Client: The target is FliJ, a flagellar protein from Treponema.
Target sequence: MKKFSFSMQKILDLREFEKKQAEGELAKALSEVTKIQSELENIAKRRVAVSKMNDASADFSFRAQSQSFFIMLSQKQEKCLEELAEAQLVAEQKRDAVRQAMQKVKVLEKLRDSKFREWKKELAAEEEKNTDDVVTSRFGQNQ
Starting minibinder: MSREELEAALEALKKRLKKVLKKAKKKDDDDSDELKKIIKNMKKIIYALLQQAKEALKSGSSGSEKRVKLLLLYIDFLIDELEDAVAKA
What is the site like?

Consultant: It is mostly helical, with a short loop. Target V50, M53, F62, F69 and M72 form a hydrophobic strip, flanked by acidic D55 and D59 at one end and basic R46 and K76 at the other. The binder meets it mainly with its third helix. Every structure and outcome here is computed, not measured. Each step is compared with the reference, the best design so far.

Client: Weaker or stronger: the binder with N41D, K66R and L70F?

Consultant: Stronger, by prediction, so all three substitutions enter the reference. Binder R66 keeps the lysine's contacts with target M53, D55 and F62, and adds a hydrogen bond to S57. F70 covers target V50, F62 and Q65 as leucine does, but also reaches S66 and F69, although binder Y74 loses its hold on target S68. Position 41 makes no lasting contact either way. The larger ring and the guanidinium group plausibly help, but neither is isolated.

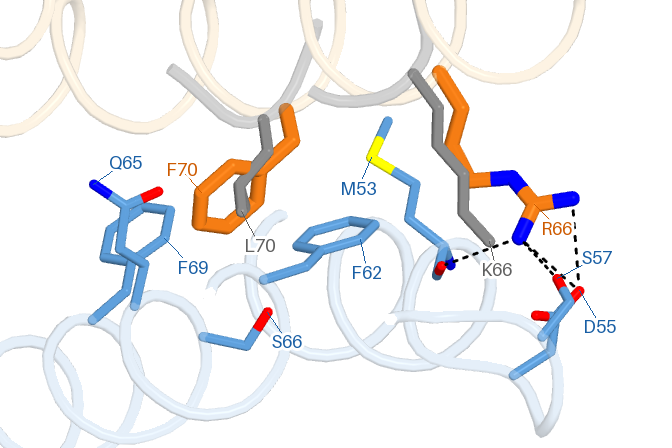
L70F and K66R near target M53, D55, S57, F62 and F69, with old side chains gray, new ones orange and target residues blue. Throughout, dashed lines are the polar contacts of just the one model drawn; the text follows the consensus of the predictions, so the two can differ.

Client: Do R66Q and L71Q bring about stronger binding than the reference?

Consultant: No, predicted binding weakens. Glutamine at 66, shorter and uncharged, only grazes target M53, giving up the D55 salt bridge, the hydrogen bonds and the F62 contact. Binder 71 just brushes target Q65 in both versions, so losing the arginine is the likelier cause.

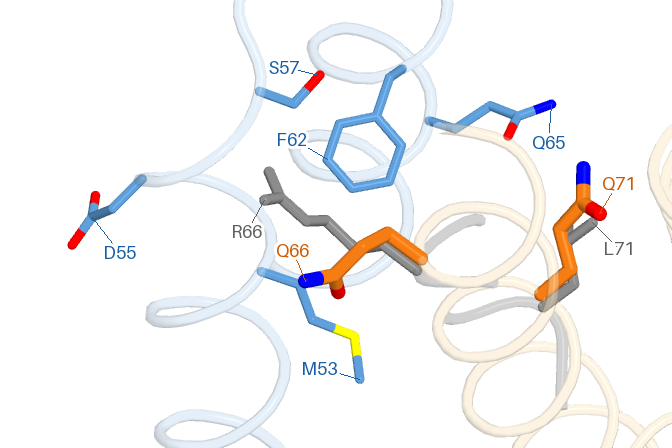
R66Q and L71Q with target M53, D55, S57, F62 and Q65.

Client: Is the variant with F70H and Y74W worse at binding?

Consultant: Yes, far worse in the prediction, with no reliable placement on the target. Histidine puts a polar ring where F70 meets the hydrophobic strip, and tryptophan may be too bulky where Y74 lies against target F69 and M72. Either could be responsible.

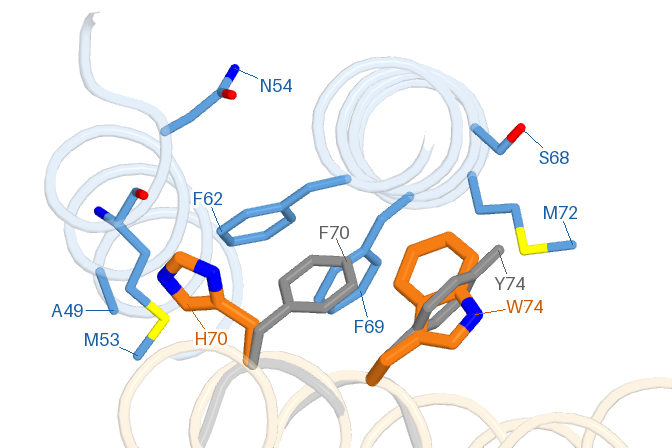
Y74W and F70H overlaid on the earlier design's pose, near target M53, F62, F69 and M72.

Client: Do F70Q, L78I and D84P help or hurt?

Consultant: They are predicted to hurt badly, and the binding mode becomes uncertain. Glutamine lacks F70's broad nonpolar face, and isoleucine reshapes the side chain touching target M72. Proline removes the charge paired with target K76 and may distort the helix.

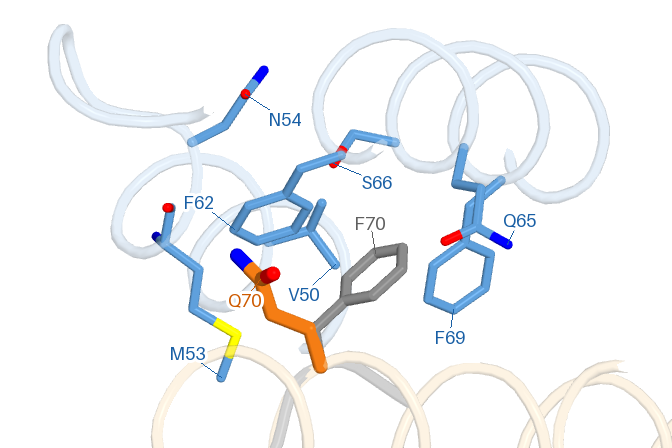
F70Q overlaid on the earlier design's pose, among target V50, F62, Q65 and F69.

Client: Weaker or stronger with F70D and F77M?

Consultant: Much weaker, as modelled, with no trustworthy complex. Aspartate would bury a charge beside target V50 and F62, which is usually costly. Flexible methionine also replaces the ring that spans target R46, F69, M72, L73 and K76, so the blame cannot be divided.

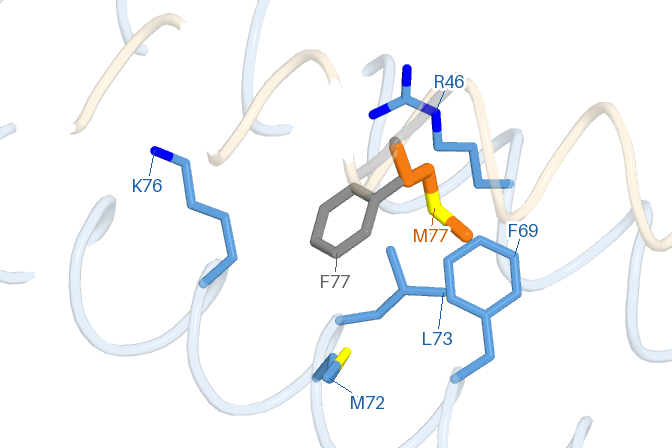
F77M overlaid on the earlier design's pose, among target R46, F69, M72, L73 and K76.

Client: Do R66N and F70H strengthen binding?

Consultant: No, computed binding falls sharply, and the binder finds no dependable position. Asparagine lacks the reach and charge that R66 offers target D55. Histidine at 70 now appears in another large loss, which suggests that a polar ring suits this spot poorly, though it never comes alone.

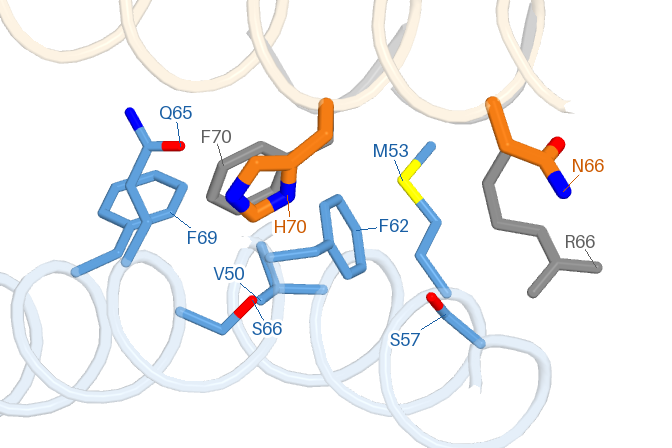
F70H and R66N beside target V50, M53, S57, F62 and F69.

Client: Is the variant with R67E, L73T and F77H worse than the reference?

Consultant: Yes, it is expected to be far worse, and its docking is unresolved. Binder R67 rests against target F62 and hydrogen-bonds to Q65, and glutamate there would bring negative charge near the acidic loop. The other substitutions add polarity where binder L73 meets target M53 and F77 meets the strip. All could contribute.

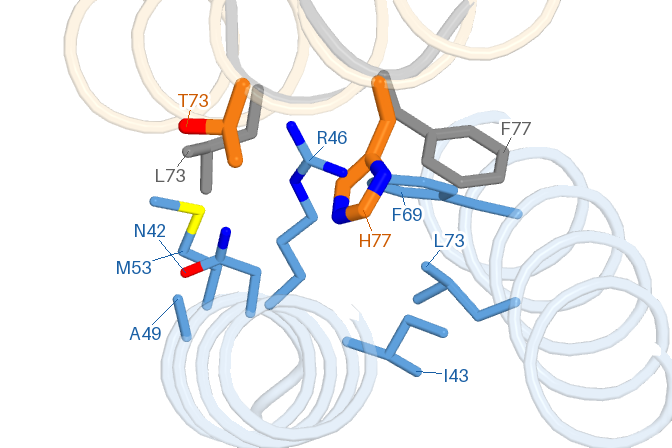
F77H and L73T overlaid on the earlier design's pose, near target R46, M53, F69 and L73.

Client: Do Q52L, L71F and K88Q help or hurt?

Consultant: They hurt greatly in the prediction. Leucine at 52 cannot keep the hydrogen bond to target Q65, F71 finds no stable partner, and Q88 drops the salt bridge to target E83. Binder R66 also loses target S57 and F62, while R67 loses its Q65 bond but pairs with D59. The damage may come partly from these indirect shifts.

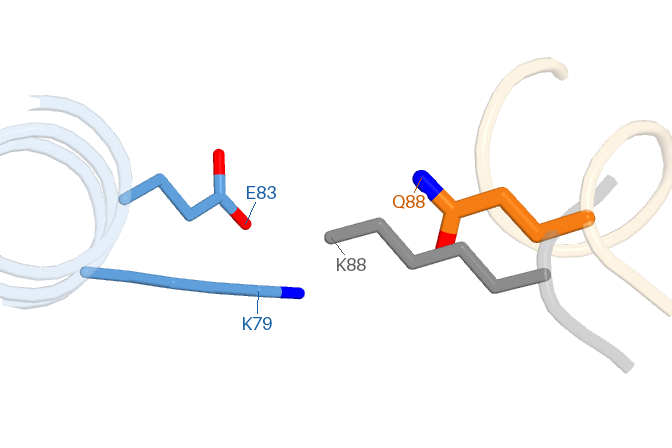
K88Q with target K79 and E83.

Client: Weaker or stronger: the binder with R66I, R67S and D80S?

Consultant: Predicted weaker. I66 retains only contact with target F62, and S67 hardly reaches that ring and no longer bonds to Q65. S80 gives up the salt bridge to target R46. The lost charge pairs and hydrogen bonds probably account for the decline.

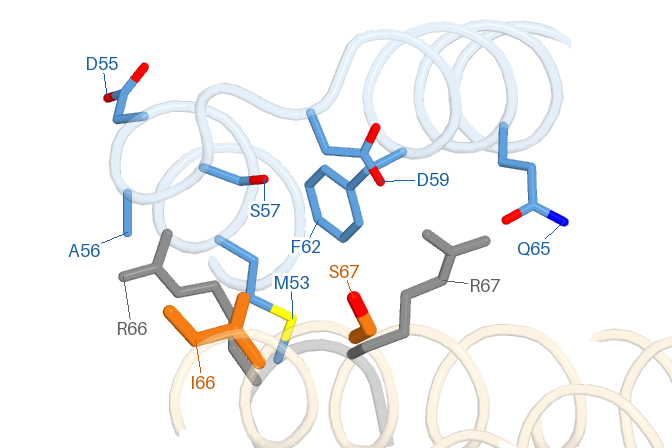
R66I and R67S near target M53, D55, S57, D59, F62 and Q65.

Client: Do L73I and D84E bring about stronger binding?

Consultant: Yes, stronger binding is predicted, and both join the reference. Where binder L73 touches target M53, I73 nestles against R46, V50 and F69, so branching nearer the backbone seems to fit this hollow. E84 keeps the salt bridge to target K76 but lies near the like charges of E39 and E83. Binder R66 also gains target A58, and R67 pairs with D59. Isoleucine looks the likelier contributor.

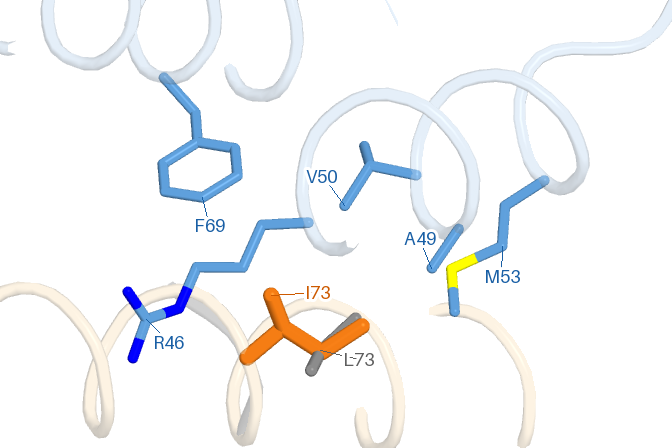
L73I among target R46, A49, V50, M53 and F69.

Client: Is the variant with I45L and K69Q worse at binding?

Consultant: No, the predictions are comparable, so the reference stands. L45, on the binder's second helix, picks up contact with target M72 without evident benefit. Binder 69 only skims target M53 as either lysine or glutamine, so it appears peripheral.

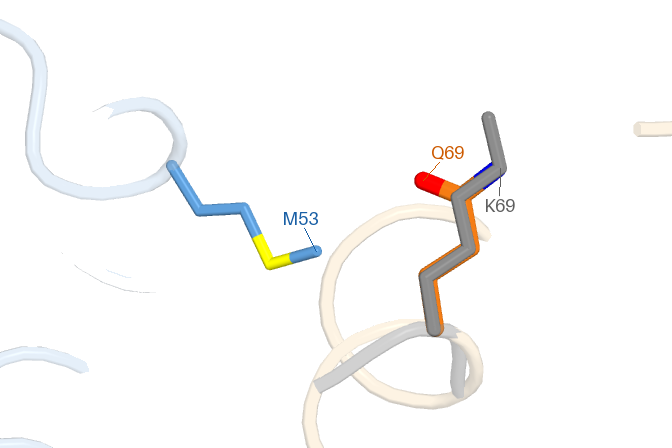
K69Q beside target M53.

Client: Do A48Q, L49S and S62K help or hurt?

Consultant: Neither, as computed, and they are not kept. Binder 48 and 62 stay clear of the target, and 49 loses only a faint touch on target Q65. Binder Q52 loses its bond to Q65 and L78 its contact with target M72, while R66 gains a bond to the S57 backbone. Those lost contacts may be dispensable, or offset.

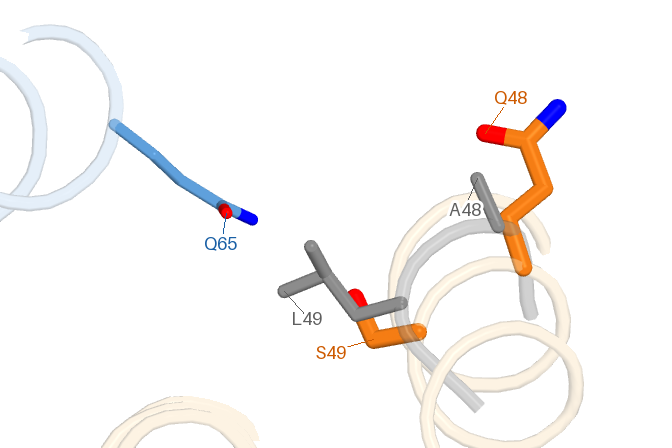
L49S and A48Q with target Q65.

Client: Weaker or stronger with I73G and E81I?

Consultant: Far weaker by prediction, with no convincing bound arrangement. Glycine would empty the space against target R46, V50 and F69, and tends to loosen helices. Isoleucine at 81 cannot form the glutamate's salt bridge to target K76.

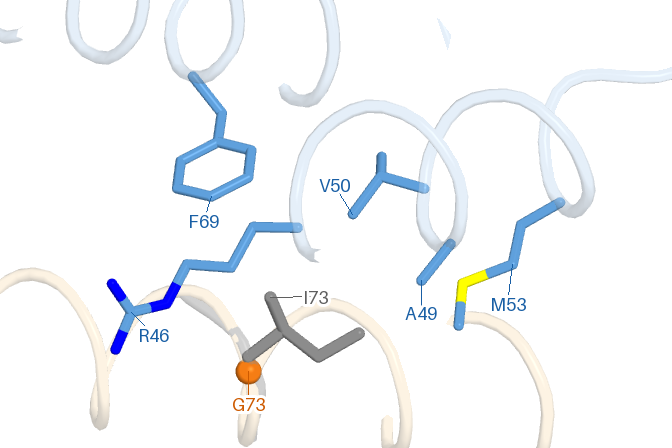
I73G overlaid on the earlier design's pose, near target R46, V50 and F69.

Client: Do R67Y, E81Y and K88D improve on the reference?

Consultant: No, modelled binding weakens. Y67 still touches target F62 and bonds to Q65, but lacks the arginine's links to D59 and S61. Y81 and D88 fall out of contact, giving up salt bridges to target K76 and E83. Tyrosine apparently does not make up for the lost charge pairs.

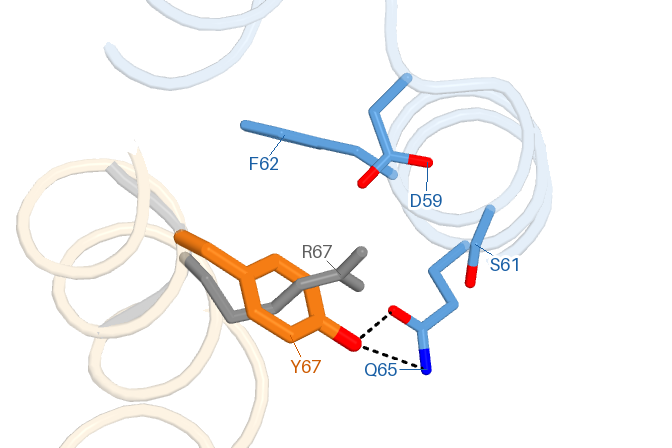
R67Y with target D59, S61, F62 and Q65.

Client: Is the variant with E84D and K88D worse at binding?

Consultant: No, they are predicted to be about equal, and the reference is unchanged. D84 pairs with target K76 just as glutamate does. D88 loses the attraction to target E83 but also the repulsion from K79, which may cancel. This hints that L73I drives the earlier gain, and that position 88 explains little of the earlier losses.

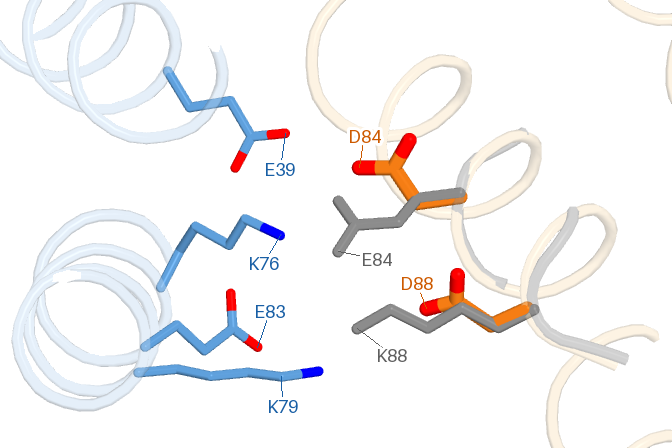
E84D and K88D near target E39, K76, K79 and E83.

Client: Do R66E, I73V and Y74Q help or hurt?

Consultant: They hurt severely, according to the prediction. E66 carries the same charge as target D55 and keeps only glancing contact with M53 and F62, while binder R67 loses target D59 and S61. Q74 bonds to target Q65 and still touches F69, but leaves M72. V73 keeps the isoleucine's partners, so the charge reversal and the missing ring are the stronger suspects.

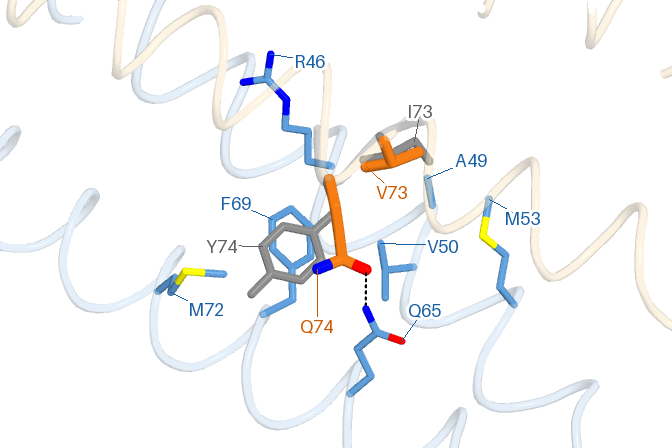
I73V and Y74Q among target R46, V50, Q65, F69 and M72.

Client: Weaker or stronger: the binder with R67N and F70L?

Consultant: Much weaker in the computed outcome, with no credible placement. Asparagine is probably too short for the arginine's links to target D59, S61 and Q65, and leucine covers less of the strip. Yet the starting design docks with L70, and variants with serine or tyrosine at 67 dock too, so the combination may be what matters.

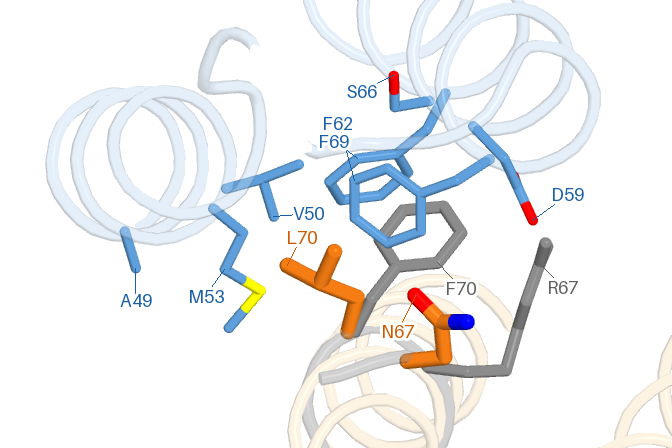
F70L and R67N overlaid on the earlier design's pose, near target V50, D59, F62 and F69.

Client: Which design is best overall?

Consultant: The one carrying N41D, K66R, L70F, L73I and D84E. It is predicted to bind far better than the start, with a confidently modelled interface.
Final sequence: MSREELEAALEALKKRLKKVLKKAKKKDDDDSDELKKIIKDMKKIIYALLQQAKEALKSGSSGSERRVKFLLIYIDFLIDELEEAVAKA

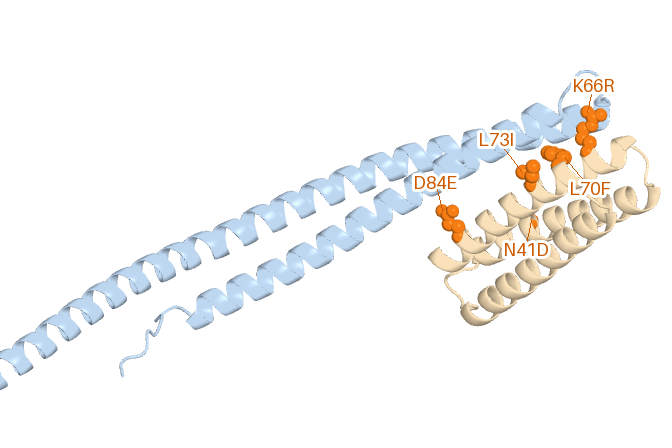
The final complex, with the target pale blue, the binder pale orange and side chains that differ from the start as orange spheres.

Client: What does this target want from a binder?

Consultant: The predictions favor a helix with a hydrophobic middle and complementary charges at each end. The middle uses phenylalanine at 70 against target V50, F62 and F69, isoleucine at 73 against V50 and F69, and aromatic rings at 74 and 77 against F69 and M72. At one end, arginines at binder 66 and 67 reach target D55 and D59, donate hydrogen bonds and lean on F62. At the other, binder D76 and D80 pair with target R46, while E81 and either acid at 84 pair with target K76.

Binder 45, 48, 49, 62, 69 and 88 appear tolerant. The predictions disfavor polar or charged replacements in the hydrophobic middle, neutral or acidic residues at 66 and 67, loss of the acid at 81, and glycine or proline in the contact helix. Since the substitutions all come in groups, these preferences are inferences from the overall pattern.